The surface covered by this antibody Fv ran across two helical stretches, a pair of strands and the neighbouring loops of its target, a DNA primase/nucleoside triphosphatase C-terminal domain-containing protein. Every structure and outcome here was computed, and none was confirmed by experiment.

The target: MTTASNEGIVNYVNELKESGLNGIVHTESQGQYRVERDIMYQHYQRWCETAGEVPDKRSKFCEKLSKLDKRITFKRYKESGATPYGFFFPIDFNQV

The starting antibody: VH: DVQLQESGPSLVKPSQTLSLTCSVTGDSITKRVWSWIRKFPGNRLEYMGFVGMSGFTLYNPSLKSRISITRDTSKNQYYLDLNSVTTEDTATYYCANIKGEYWGQGTLVTVSA VL: DIVLTQSPATLSVTPGNSVSLSCRASQSVGISLHWYQQKSHESPRLLIKYANQLESGIPSRFSGSGSGTDFTLSINSVETEDFGMYFCQQDSFWPITFGGGTKLEIK

Structure prediction before any mutation:
Amino acid sequence: MTTASNEGIVNYVNELKESGLNGIVHTESQGQYRVERDIMYQHYQRWCETAGEVPDKRSKFCEKLSKLDKRITFKRYKESGATPYGFFFPIDFNQV
Amino acid sequence: DVQLQESGPSLVKPSQTLSLTCSVTGDSITKRVWSWIRKFPGNRLEYMGFVGMSGFTLYNPSLKSRISITRDTSKNQYYLDLNSVTTEDTATYYCANIKGEYWGQGTLVTVSA
Amino acid sequence: DIVLTQSPATLSVTPGNSVSLSCRASQSVGISLHWYQQKSHESPRLLIKYANQLESGIPSRFSGSGSGTDFTLSINSVETEDFGMYFCQQDSFWPITFGGGTKLEIK
């Protein structure tokens, strides 16, 4: 059994830079793509299973992801009377 | 310069597995996300799925029980397996990177008894 | 799945004239709409990414516009090498989908 490592989430971010958000439910909001926190975390968990990585806990994942690429921001947003958390990406995140 | 070349049989019988190889030169396959796309008679294109840099795969739901995309990083190749084919799987099959920058020439696969 | 409807199915044009090709999405795809050209017996070629960004090496007579559900590919002063099929593609929603194509042919 492998332990969680910073390399796993770095590799996940590097893959997102190639694939973009293909296969991840997202919404366009004010010129960005928004991914709800738990949708993003669940995708990361599935990626980890395939990659043979042990996923970080959700709170650590959320902390690390936006620090690995400054174009990714993590914040609350308003939706239907609630204020969920989400990750925000430039629409062309996979073009850089 | 990155180049892709599809190879495999041009004729497959119904109920068999269609197996294709994409050979990639000019870059390591571990550095990009690689796709299979097919074009049916009548010019309809279908995105079949991809394999990512870590080996992560995502498949078109219309095919998920029949499709497998794998790779061999030591040969710099990735593969398509499509199980239980029917004549409706007759198409030209392309390998390409997910961004659409590089494409193979395509290979026609006919499914016929 | 997102349906991309291209119109017209066939467009006949005399070289030197300008044309516009339409792609309409069944729901908004933002600007995640890309255009490909495919000539007979060739592989698709990426022309325009993200609605209006010209791919490197593509002639400037090609341009794209639109967002949301309505997109246009424009070819200013069509040249003989431009005849062939044109497809739009969205990647805002999985699975990635393509339009049915517009055939550009000589009048």

We'll mark heavy-chain residues H: and light-chain residues L:, leaving the target's without a prefix. Numbering is sequential along each chain. Each trial was built on the best design so far, which we'll call the reference.

## Trial 1

We begin with H:L58T, at a leucine that rested on Gly23. In this variant, the predicted bond with the target was stronger than in the reference, and the replacement stayed. Threonine only grazed Asn22 and Gly23, but H:Phe50 now settled against Ser19 and Asn22. Perhaps the smaller side chain let its neighbour approach.

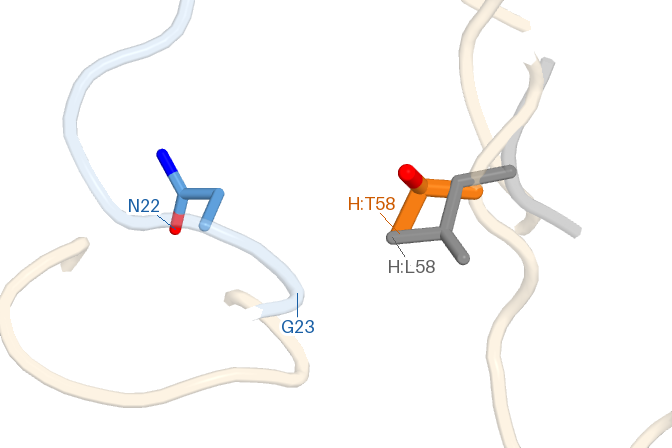
H:L58T near Asn22 and Gly23, with the old side chain gray, the new one orange and target residues blue. Dashes in these pictures mark polar contacts in a single prediction; only those that persist from model to model count as bonds in the text.

## Trial 2

Next came H:S54Q + H:K99E + L:S32A + L:D91N. H:Ser54 had hydrogen-bonded to Glu15 and Trp47, and L:Ser32 to Tyr33. H:Lys99 had formed a salt bridge with Glu18, while L:Asp91 brushed Asn22 and Asn94. Introducing these replacements decreased predicted affinity. The antibody adopted a different pose, with H:Gln54 against Arg37 and Arg58 and H:Glu99 paired with Arg46. Reversing the charge opposite Glu18 may have disfavored the original arrangement.

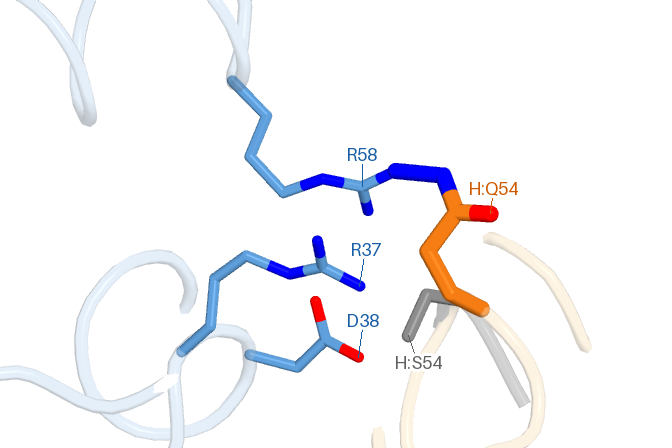
H:S54Q with Arg37, Asp38 and Arg58, the old binder laid onto the new pose.

## Trial 3

H:K99A + L:I31Y + L:D91T + L:F93Y changed that lysine and aspartate again, along with L:Ile31 on Ile91 and L:Phe93 at the edge of His26. The combination greatly weakened modelled binding. L:Tyr93 gained a hydrogen bond to the Glu28 backbone, but H:Ala99 made no stable contact, and H:Met53 left Asn14 and Glu18. Losing the salt bridge probably contributed.

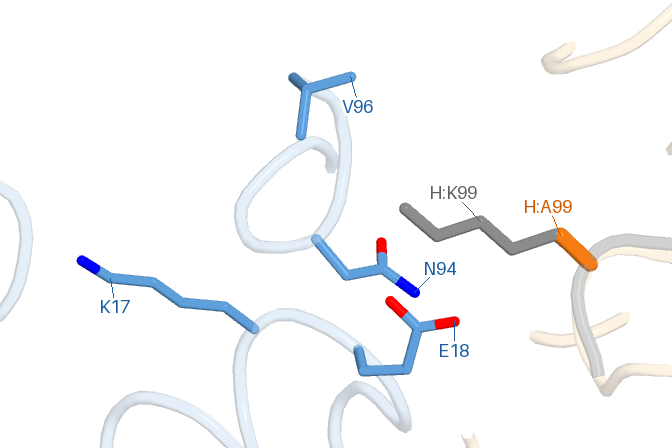
H:K99A with Lys17, Glu18, Asn94 and Val96.

## Trial 4

H:F50Q + H:S54A + H:F56Y + L:D91E revisited H:Ser54 and L:Asp91 and altered two rings: H:Phe50, on Ser19 and Asn22, and H:Phe56, on a helical patch of His43, Arg46, Trp47 and Thr50. In this variant, the computed bond was weaker than in the reference. Tyrosine still covered the patch, and hydrogen bonds formed to Asn22 and Asn94. These apparently could not offset the losses, which included the serine's hydrogen bonds.

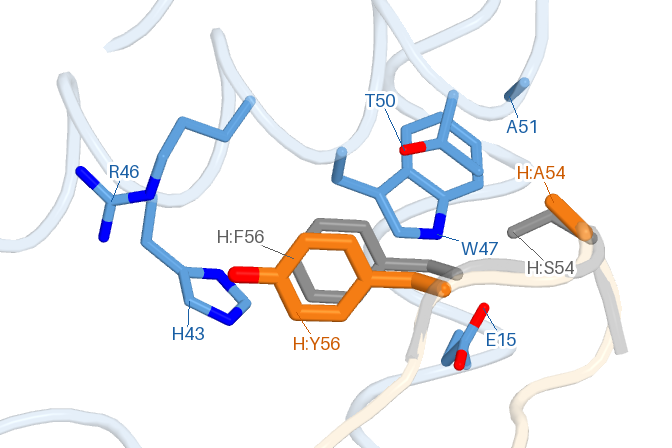
H:F56Y and H:S54A with Glu15, His43, Arg46, Trp47 and Thr50.

## Trial 5

H:V33L + H:F56Y + L:G30Q + L:I96T repeated that tyrosine. H:Val33 had touched Glu18 and Ser19, the L:Gly30 backbone had bonded to Glu28, and L:Ile96 had leaned on Asn22. Introducing the set sharply decreased expected affinity. Every new residue found contacts, yet H:Phe50 lost Ser19, H:Met53 lost Asn14, and H:Ser54 lost a hydrogen bond to Glu15. Added bulk may have displaced that loop.

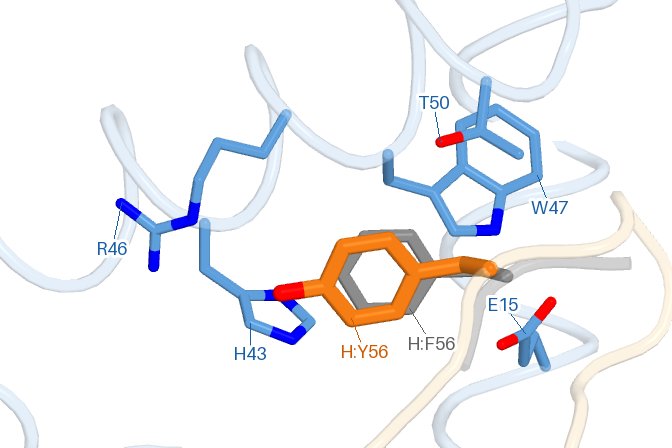
H:F56Y beside His43, Arg46, Trp47 and Thr50.

## Trial 6

H:F56L + L:G30V + L:I31F + L:F93W changed the ring on the helical patch and the light-chain residues facing Glu28, Ile91 and His26. Together they strengthened predicted binding, giving a new reference. Leucine held the patch, valine lay against Glu28 and Ile91, phenylalanine reached Asp92, and tryptophan spread over His26, Thr27, Glu28 and Tyr33. Broader light-chain packing plausibly helped, though no replacement could take sole credit.

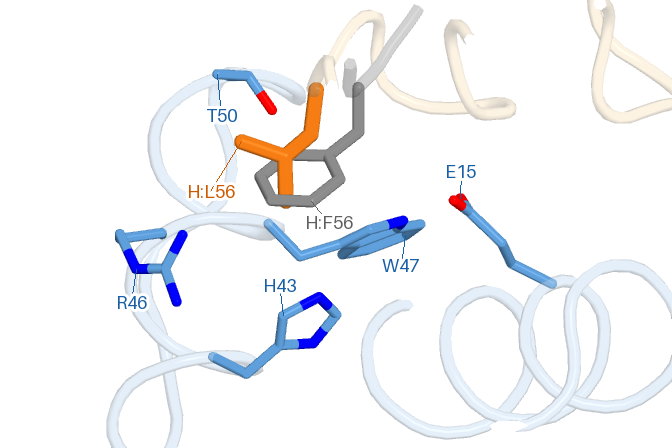
H:F56L beside His43, Arg46, Trp47 and Thr50.

## Trial 7

Before H:M53F + H:T58I + L:V30P + L:F31R, the methionine lay along Asn14, Glu15 and Glu18, the threonine skimmed Gly23, and both light-chain residues touched Ile91. In the variant, the modelled bond was about as strong as in the reference, which stayed. Phenylalanine reproduced methionine's contacts, isoleucine met Gly23 and proline added Tyr33, while arginine hardly reached Ile91. Gains and losses may have cancelled.

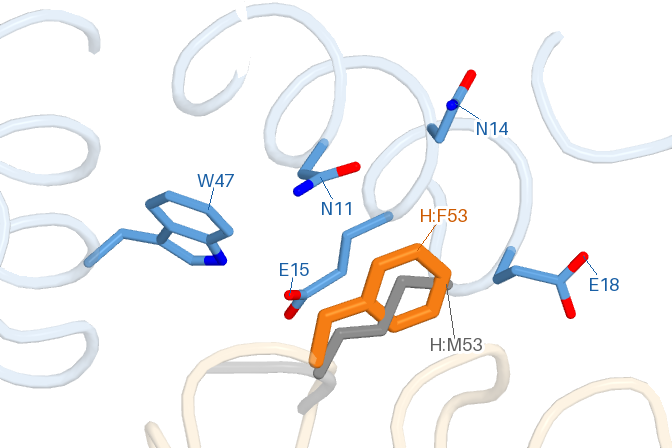
H:M53F with Asn14, Glu15 and Glu18.

## Trial 8

Then came H:S54W + H:G55S + L:S92W + L:W94Y. H:Ser54 had bonded to Trp47 and Thr50, with H:Gly55 alongside. L:Ser92 had bonded to His26 and Tyr33, and L:Trp94 had covered Asn22 and Gly23. Introducing these replacements greatly decreased predicted affinity. No reliable pose emerged, so crowding by the new tryptophans was only a guess.

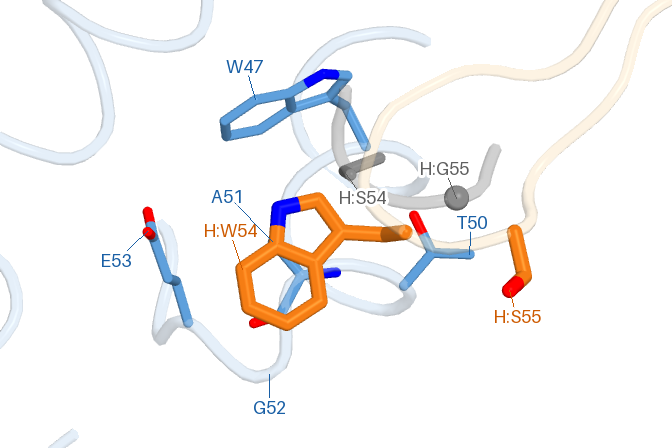
H:S54W and H:G55S near Trp47, Thr50 and Ala51, the variant laid onto the earlier design's pose.

## Trial 9

H:L56F alone returned phenylalanine to the helical patch where leucine sat. It left computed binding essentially unchanged, and the reference kept leucine. The ring touched the same residues, suggesting that either hydrophobic side chain could cover Trp47 and its neighbours.

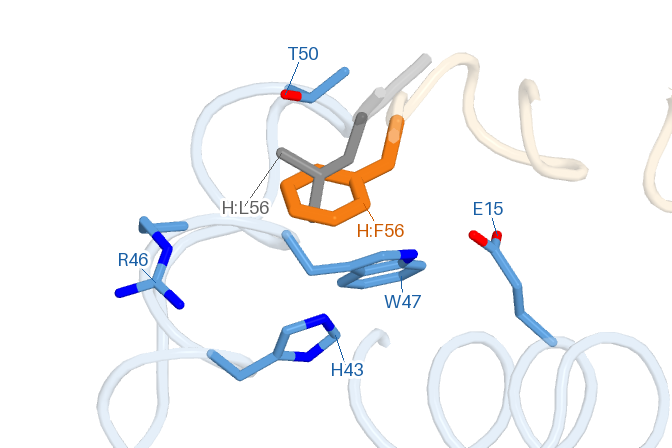
H:L56F beside His43, Arg46, Trp47 and Thr50.

## Trial 10

H:F50Y + L:F31N + L:S92G + L:I96V altered the phenylalanine and isoleucine on Asn22, the ring on Ile91 and Asp92, and the serine bonded to Tyr33. Here the predicted bond was far weaker than in the reference. Tyrosine bonded to the Asn22 backbone, but asparagine and valine scarcely reached the target, and glycine lost Tyr33. Trimming several side chains probably left the interface poorly filled.

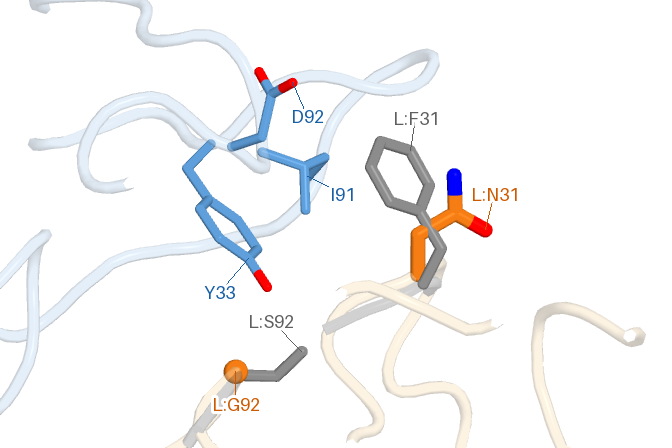
L:S92G and L:F31N with Tyr33, Ile91 and Asp92.

## Trial 11

H:L56G + H:I98L + L:S32V + L:Y50G replaced, in order, residues on the helical patch, on Glu18 and Ser19, on Tyr33, and on Asp92, Asn94 and Gln95. Introducing them decreased modelled affinity steeply. Both glycines made only faint contact, and valine had no hydroxyl to offer Tyr33. Lost packing in both chains was the likely cost.

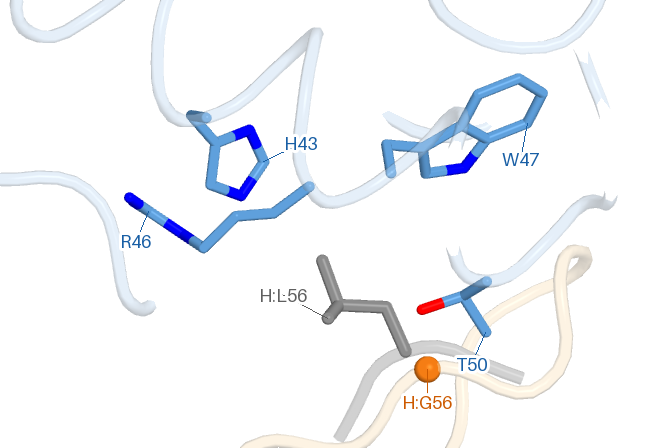
H:L56G beside His43, Arg46, Trp47 and Thr50.

## Trial 12

L:V30R exchanged only the valine resting on Glu28 and Ile91. It weakened predicted binding. Arginine kept both contacts and formed a salt bridge with Glu28, but L:Ser32 lost its hydrogen bond to Tyr33. The charge pair may not have repaid that loss and the cost of immobilizing a long side chain.

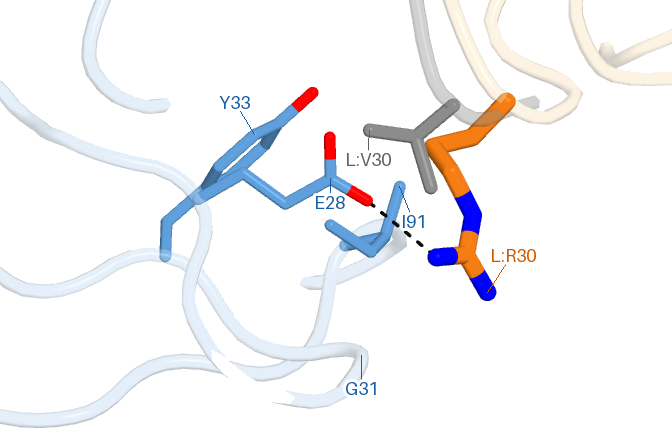
L:V30R with Glu28, Tyr33 and Ile91.

## Trial 13

L:W93Y replaced the tryptophan spanning His26, Thr27, Glu28 and Tyr33. The variant's computed bond was about as strong as in the reference, so tryptophan remained. Tyrosine merely brushed His26 and Glu28, which suggested that the larger ring's extra contacts were worth little.

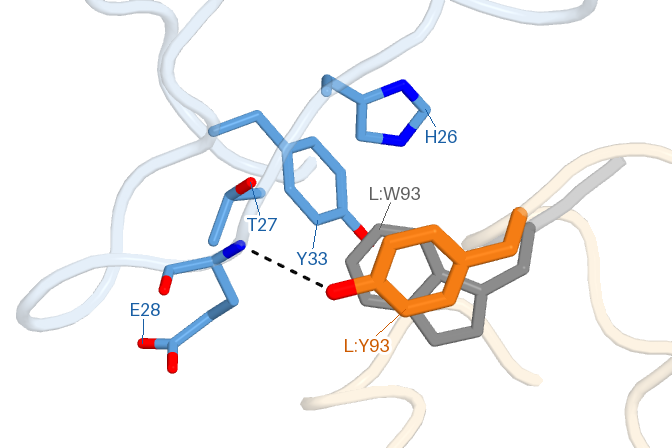
L:W93Y with His26, Thr27, Glu28 and Tyr33.

## Trial 14

H:V33Y + H:S54N + H:T58A + H:I98N changed the valine and isoleucine on Glu18 and Ser19, the serine on Trp47, and the threonine near Gly23. Introducing them greatly decreased expected affinity. The antibody could not be placed with confidence, leaving no contacts to explain why.

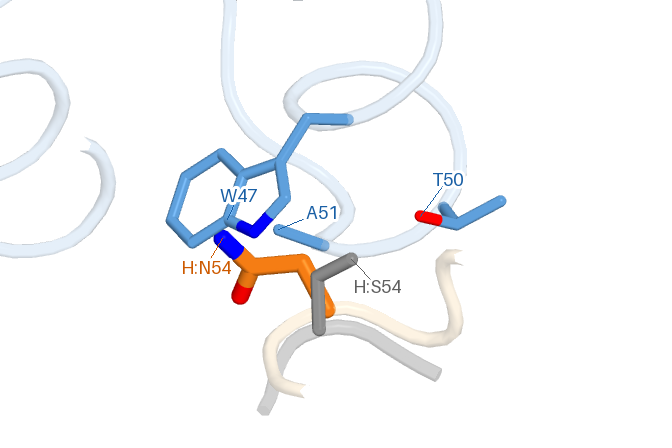
H:S54N near Trp47, Thr50 and Ala51, the variant laid onto the earlier design's pose.

## Trial 15

H:L56F + L:F31I + L:D91N + L:W93F restored the starting residues facing the helical patch, Ile91 and His26, and neutralized the aspartate grazing Asn22 and Asn94. The set strengthened predicted binding and became the reference. L:Asn91 hydrogen-bonded through its backbone to Asn94 and also bonded to the Gln95 backbone, while H:Ser54 regained Glu15. A neutral amide, able to donate hydrogen bonds, may have suited that loop. However, it was never tested alone and had also appeared in the unsuccessful trial 2.

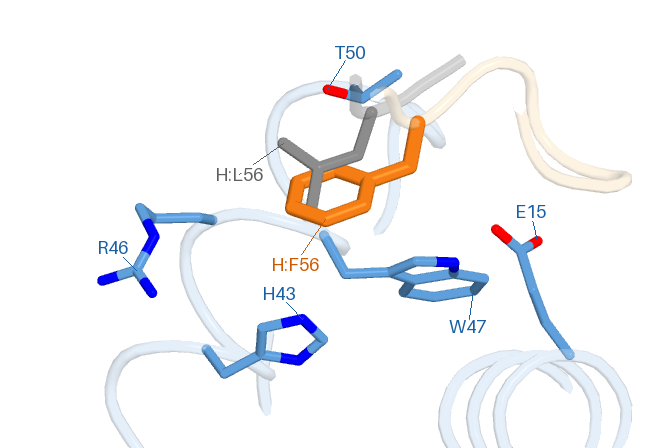
H:L56F with Glu15, His43, Arg46, Trp47 and Thr50.

## Trial 16

L:S92Y replaced a serine whose hydroxyl bonded to Tyr33 and whose backbone bonded to His26 and Asn94. In this variant, the modelled bond with the target was weaker than in the reference. The ring lay against Glu28 and Tyr33, but only the His26 hydrogen bond survived. Packing apparently did not compensate for well-placed polar contacts.

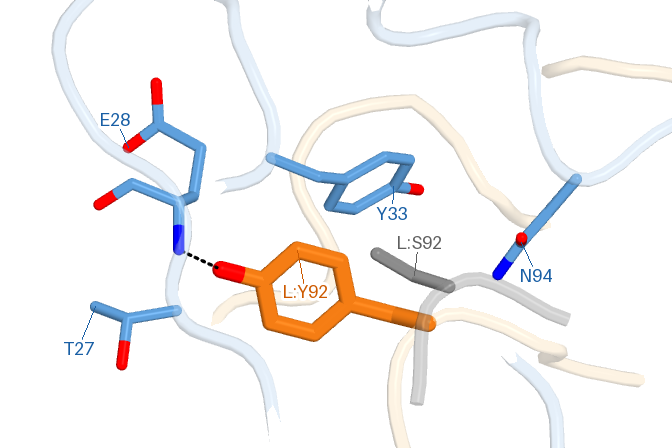
L:S92Y with Thr27, Glu28, Tyr33 and Asn94.

## Trial 17

H:S54N + H:F56L + L:H34Y + L:N91D changed residues engaging, respectively, Glu15 and Trp47, the helical patch, Val96, and Asn94 and Gln95. Introducing them decreased predicted affinity. H:Asn54 kept Trp47 but lost Glu15, L:Tyr34 found no lasting contact, and L:Asp91 lacked the amide's hydrogen bonds. Any of these losses could have contributed.

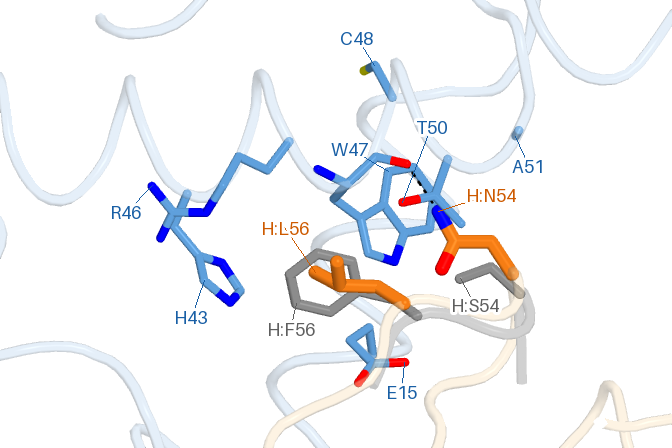
H:F56L and H:S54N with Glu15, His43, Arg46, Trp47 and Thr50.

## What the predictions favored

The best design came from trial 15. It carried H:L58T + L:G30V + L:D91N and was predicted to bind far better than the start, with a confidently modelled interface.

Its sequence: VH: DVQLQESGPSLVKPSQTLSLTCSVTGDSITKRVWSWIRKFPGNRLEYMGFVGMSGFTTYNPSLKSRISITRDTSKNQYYLDLNSVTTEDTATYYCANIKGEYWGQGTLVTVSA VL: DIVLTQSPATLSVTPGNSVSLSCRASQSVVISLHWYQQKSHESPRLLIKYANQLESGIPSRFSGSGSGTDFTLSINSVETEDFGMYFCQQNSFWPITFGGGTKLEIK

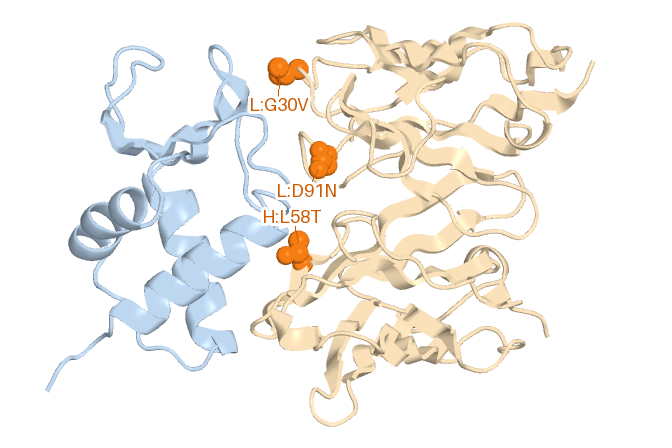
The final complex, with the target pale blue, the binder pale orange and side chains differing from the start as orange spheres.

On the target's helices, the predictions favored phenylalanine or leucine at H:56 over Trp47, a small hydrogen-bonding serine at H:54, and lysine at H:99 opposite Glu18. H:Phe50 and H:Met53 supplied nearby packing. Threonine at H:58 was the only improvement isolated on its own.

Across the strands and loops, they favored hydrophobic residues at L:30 and L:31 against Ile91, serines at L:32 and L:92 for Tyr33, and probably asparagine at L:91 for Asn94 and Gln95. Position L:93 tolerated different aromatic rings.

The clearest things to avoid were arginine at L:30 and tyrosine at L:92. With less certainty, since those replacements came in groups, the predictions also argued against replacing H:Ser54, removing the positive charge at H:99, or cutting packing residues down to glycine.